Biochemist: The target is a class I SAM-dependent methyltransferase from unclassified Moorena, possibly just one domain of it.

Target sequence: MSQQKSEDFMNLEEFRNRYSDASETLFKDGIEYSVLGNETQDEYDLLADYYDVFMREEFGWYPEYIIPIIRKFVFPHQLILDAGVGTGLIGQELARYNYKRLWGIDISTQMLEKAKTDGNYECLNWADLYKPLAFEDNFFDAIISIGVLIHVNHPQLLREFLRVTKRGGHIILANRIDRFRAFGFMDEAEKMTNEGLWKSLYHNIKNYCTNMTEYINTPDLHYTEDVYQVLE

Starting binder: MTKEDVYEFLDSKLKELRKLKKKVSKKQYKILKRAMIRFMFSEFEDVLEDADYLSGDEYNRTLKISMGRITRFLKFLKRIVKKKN

Structural biologist: Every structure and binding outcome here is a computed prediction, and none comes from an assay.

Biochemist: What does Q28V + F41I do to the starting binder, our first reference?

Structural biologist: It is predicted to weaken binding. Both swaps are in helix 2, where Q28 has no lasting contact but F41 rests against target L12, F15 and R16. Isoleucine may fill that space less well, though the variant's placement is too uncertain to tell.

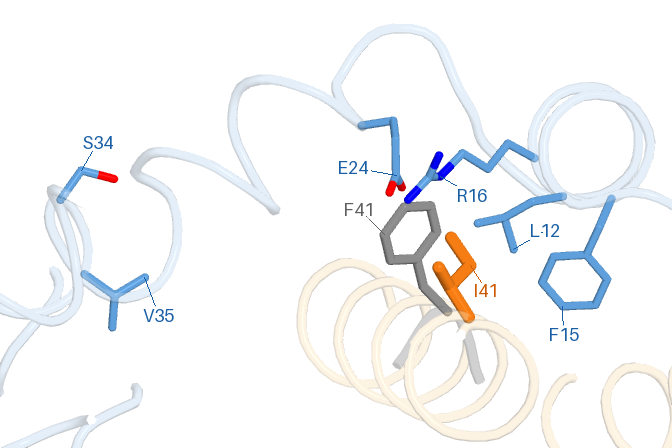
F41I near target L12, F15 and R16, with the old side chain gray, the new one orange and target residues blue. In every panel, a dashed line is a polar contact in that particular model; the text goes by what most predictions agree on, which may be fewer bonds.

Biochemist: And M1E + R38Y + F76E?

Structural biologist: Predicted binding is weaker, with no reliable placement. In the reference, M1 is free, R38 pairs with target E39, and F76 in helix 3 lies against target Y50, V53, F54 and E58. Glutamate would probably suit that largely nonpolar, partly acidic patch badly.

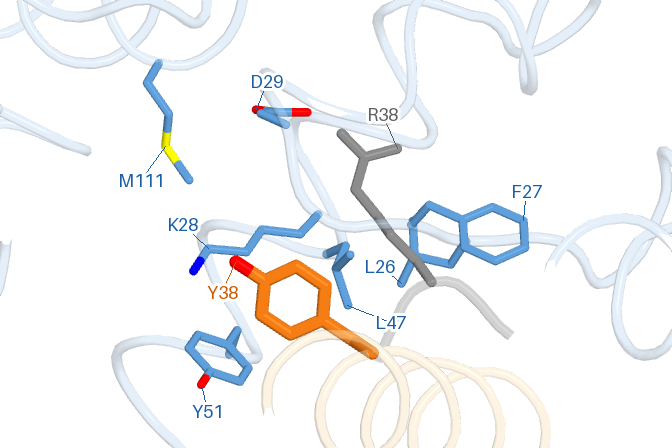
R38Y with target L26, F27, L47 and Y51.

Biochemist: How does R34N + D46T + L48Y fare?

Structural biologist: It is a poorer predicted binder, and the pose shifts. Along helix 2, N34 touches target L26 instead of forming salt bridges to E39 and E43. T46 trades a hydrogen bond to target H151 for contact with R179, and Y48 loses target M10. Any of these could contribute.

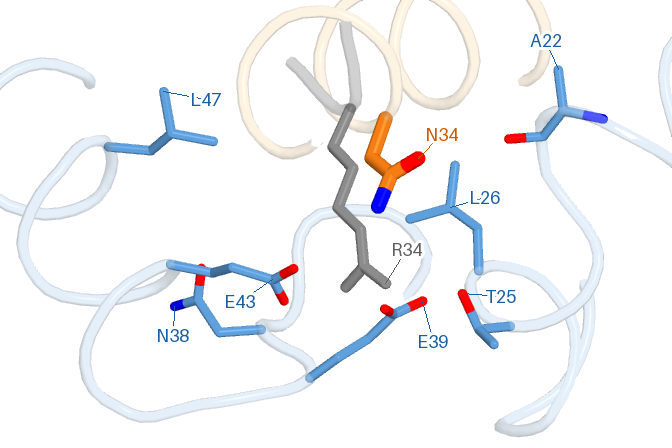
R34N with target L26, E39 and E43.

Biochemist: What about R34K + G56N?

Structural biologist: That is computed to be favorable and becomes the reference. Lysine keeps the positive charge and the salt bridge to target E43, while N56 in helix 3 reaches target K5. Binder K3 also gains a backbone hydrogen bond with target D8. Neither swap can take the credit alone.

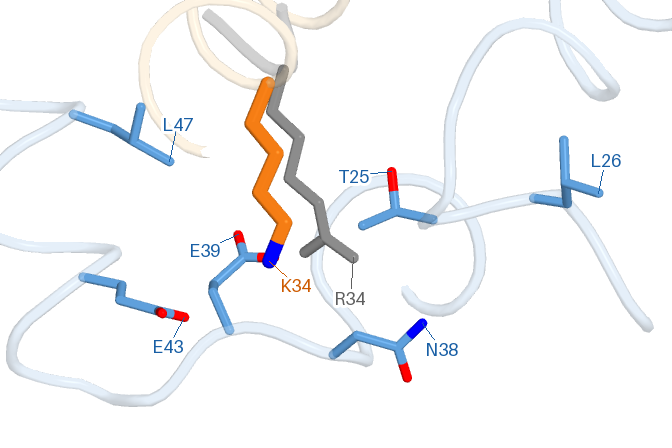
R34K with target E39 and E43.

Biochemist: What comes of Y7D + A35S + L54H?

Structural biologist: Predicted binding is weaker. In helix 1, D7 forms a salt bridge with target R18 but abandons M10, F15 and Y19, suggesting that an ion pair cannot replace nonpolar coverage here. S35 and the loop residue H54 only graze the target.

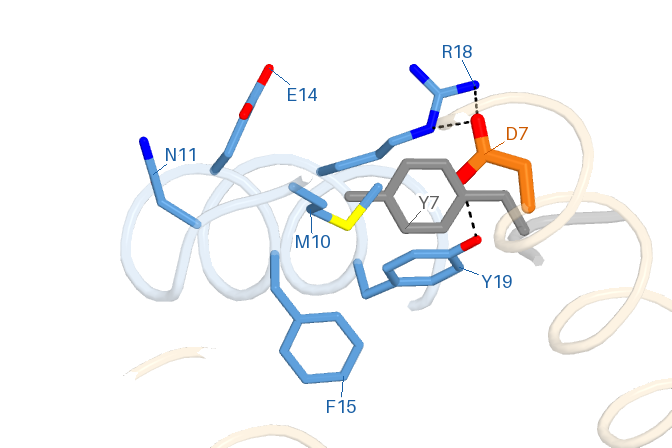
Y7D with target M10, F15, R18 and Y19.

Biochemist: And L14V + D46E + F76L?

Structural biologist: The combination is computed to be unfavorable. E46 adds a salt bridge to target R179, but the shorter V14 in helix 1 no longer reaches target Y19, and L76 loses target Y50. The lost packing may outweigh the new pairing.

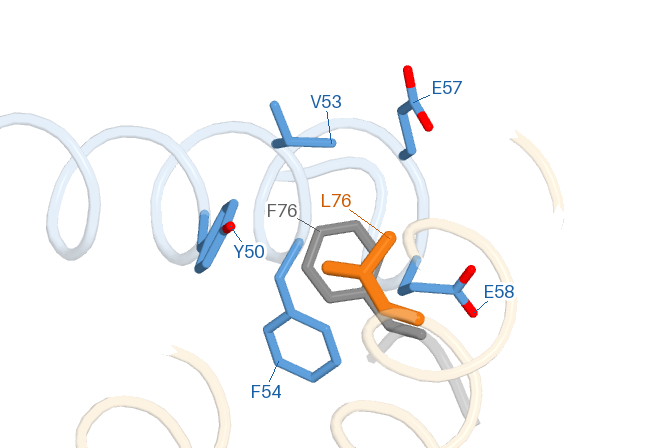
F76L with target Y50, V53 and F54.

Biochemist: Where does L10F + F39Y + F76I land?

Structural biologist: It is a far poorer predicted binder and cannot be placed dependably. All the replaced residues meet target aromatics: L10 against F15 and Y19, F39 against Y51 and F54, F76 against Y50 and F54. The replacements remain largely hydrophobic, so shape probably matters too.

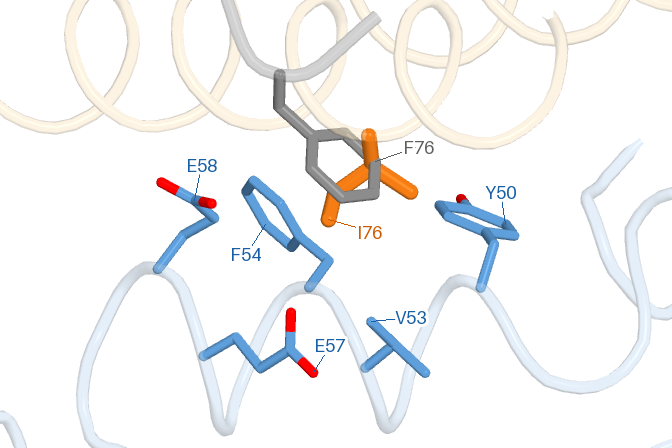
F76I with target Y50, V53 and F54.

Biochemist: What happens with L10K + F39Q + E45A?

Structural biologist: Predicted binding is much weaker, and the arrangement is unresolved. Lysine and glutamine bring charge and polarity to those same aromatic patches, plausibly a poor match. Alanine also cannot keep the salt bridge that binder E45 makes with target R16.

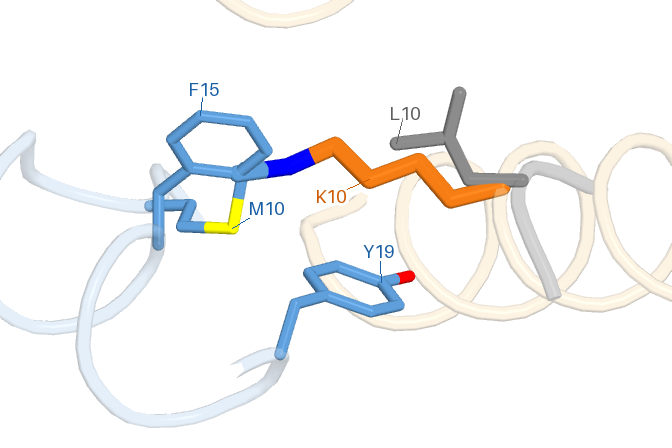
L10K with target M10, F15 and Y19.

Biochemist: How about K30R + I31V?

Structural biologist: Predicted binding is about the same, so the reference stays. In helix 2, R30 gains a salt bridge to target E43, and V31 touches target L46 just as isoleucine does. An extra ion pair need not bring a net gain.

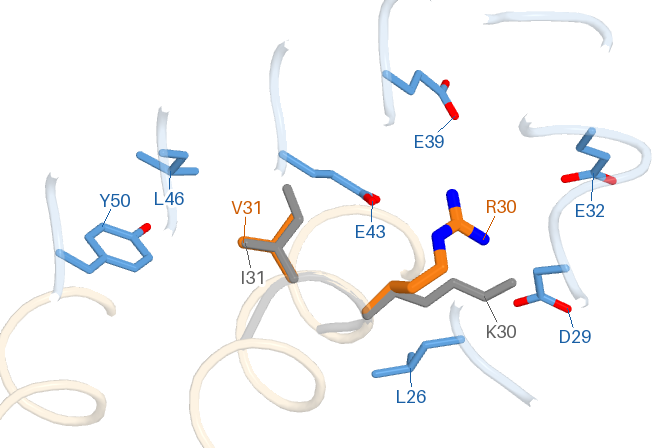
K30R + I31V with target E43 and L46.

Biochemist: And K3R + Y7F + L10T, in helix 1?

Structural biologist: They are predicted to weaken binding, and the pose moves. R3 preserves lysine's contacts, but F7 lacks the hydrogen bond to the backbone of target Y19. T10 hydrogen-bonds to that tyrosine while losing target F15, and binder M40 and F41 leave Y19. Thinner packing around these rings may be the cost.

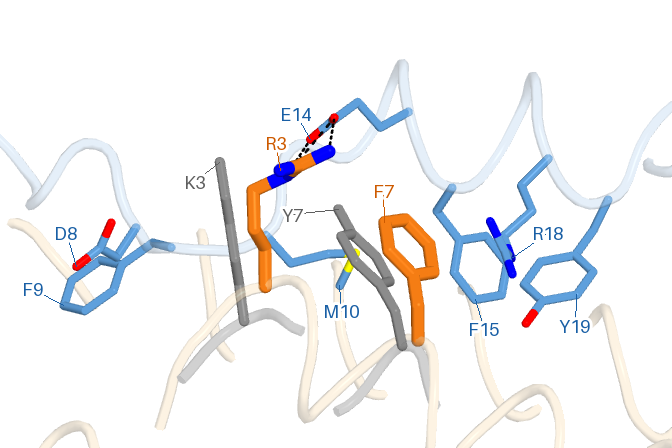
Y7F and K3R with target D8, M10, E14 and Y19.

Biochemist: What does S42F + F44M + K64R give?

Structural biologist: A better predicted binder, and the new reference. In helix 2, F42 reaches target H151, where serine has no lasting contact, and M44 keeps phenylalanine's contact with target F15. Position 64 stays off the interface. The added ring is a plausible contributor, though it is not tested alone.

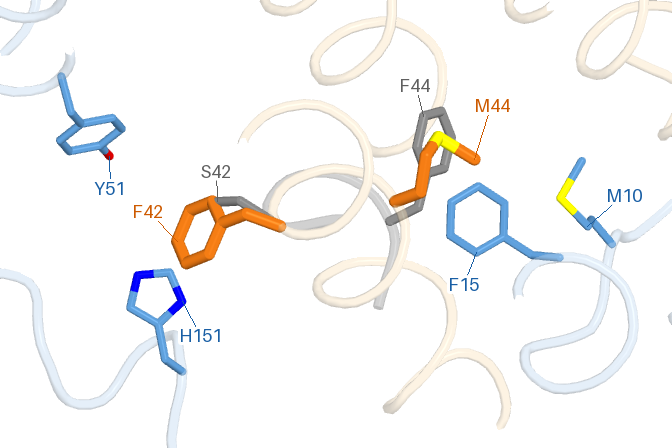
F44M and S42F with target F15 and H151.

Biochemist: What about T2M + L32Y + F41Y?

Structural biologist: That is computed to be unfavorable. M2, near the N-terminus, and Y32 in helix 2 make firmer contact with target D8 and Y50, respectively. However, Y41 keeps target F15 while exchanging R16 and Y19 for L36. Perhaps this site fits phenylalanine specifically.

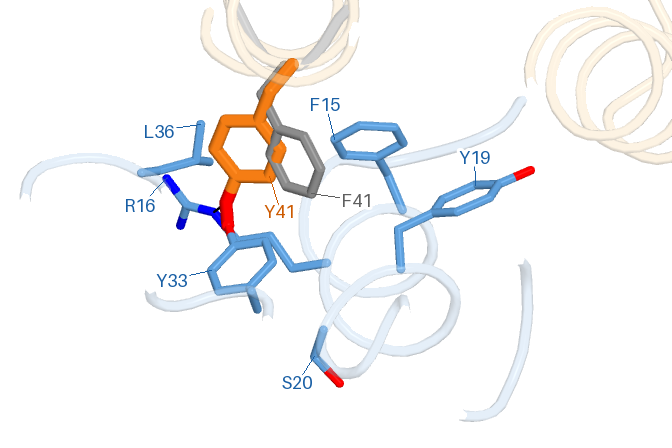
F41Y with target F15, R16, Y19 and L36.

Biochemist: How does K3R + L17S + N60D compare?

Structural biologist: Predicted binding is essentially unchanged, and these swaps are not kept. R3 retains the salt bridge to target E14, so either basic residue seems workable. Position 17 makes no steady contact either way, and D60 gives up only a glancing touch on target F9.

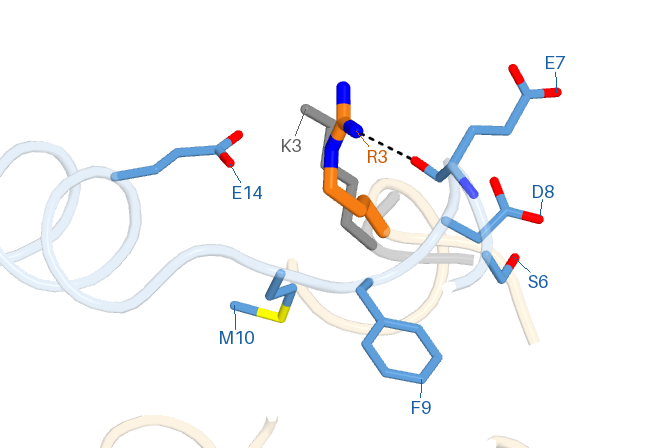
K3R with target E7, D8, M10 and E14.

Biochemist: And Y7I + T62R + R69A?

Structural biologist: Predicted binding is stronger, and all are carried forward. I7 maintains contact with target M10, R18 and the Y19 backbone. In helix 3, R62 forms a salt bridge with target D178 and touches L221. A69 keeps target F59, loses a hydrogen bond to Y215, and removes a positive charge near R176, although R62 now sits near that arginine. Binder D46, E49 and D50 gain salt bridges with target R176 or R179, so better charge matching may contribute.

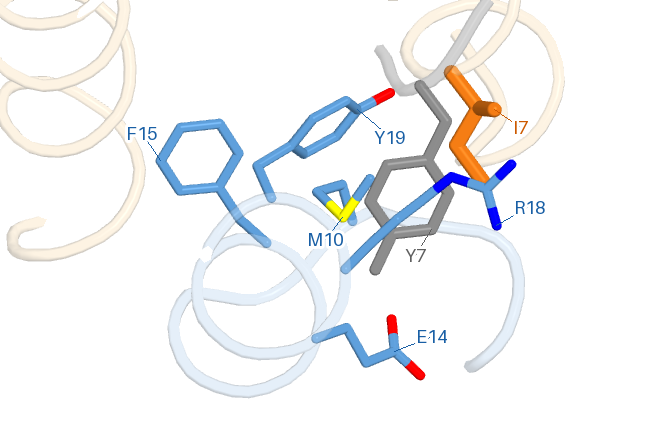
Y7I with target M10, R18 and Y19.

Biochemist: What is the result of K3V + F76L?

Structural biologist: It is predicted to weaken binding. V3 still touches target M10 but loses the E14 salt bridge and the hydrogen bonds to E7 and D8. L76 retains target F54 but not Y50 or V53. Either loss could be responsible.

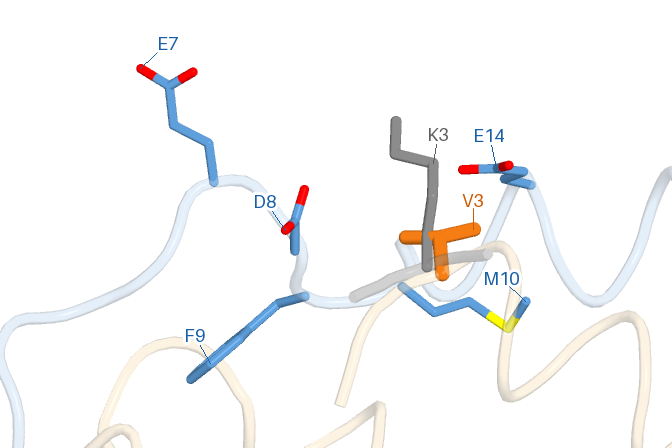
K3V with target E7, D8, M10 and E14.

Biochemist: And D46P + D52N?

Structural biologist: This is a better predicted binder and becomes the reference. In helix 2, P46 gives up salt bridges to target R176 and R179 and rests against D178. N52 newly touches target Q3, and binder F42 gains target I150. With binder E49 and D50 also losing R179, the contacts do not clearly explain the gain.

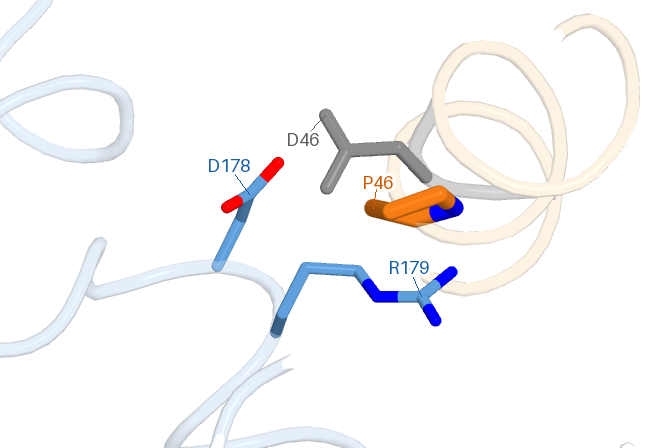
D46P with target D178 and R179, the old binder laid onto the new pose.

Biochemist: Which design is best overall?

Structural biologist: That one, carrying Y7I + R34K + S42F + F44M + D46P + D52N + G56N + T62R + K64R + R69A. Its predicted binding is far stronger than the starting binder's, and its interface is modelled with confidence.

Final binder: MTKEDVIEFLDSKLKELRKLKKKVSKKQYKILKKAMIRFMFFEMEPVLEDANYLSNDEYNRRLRISMGAITRFLKFLKRIVKKKN

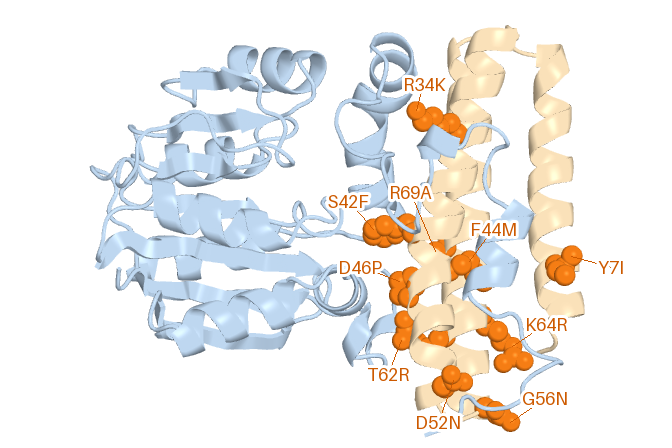
The whole final complex, with the target pale blue, the binder pale orange and side chains that differ from the start as orange spheres.

Biochemist: So what does this target want from a binder?

Structural biologist: The predictions favor close-fitting nonpolar side chains on its aromatic patches. Binder I7, L10, L14, F41, M44 and L48 cover the region around target M10, F15 and Y19. Binder F39, F73 and F76 meet target F54, with F76 also reaching Y50, while binder F42 lies against target I150 and H151.

Around these, they favor complementary charge: a basic residue at binder position 3 for target E14, R62 for target D178 and D220, and acidic D11, E43 and E45 for target R18, R176 and R16, respectively. Small alanine suits position 69, and proline is accommodated at 46.

The swaps always come in groups, so lessons about single positions are inferences. Still, the predictions argue against replacing binder L10, F39, F41 or F76, even conservatively, and against trading nonpolar coverage for an extra salt bridge.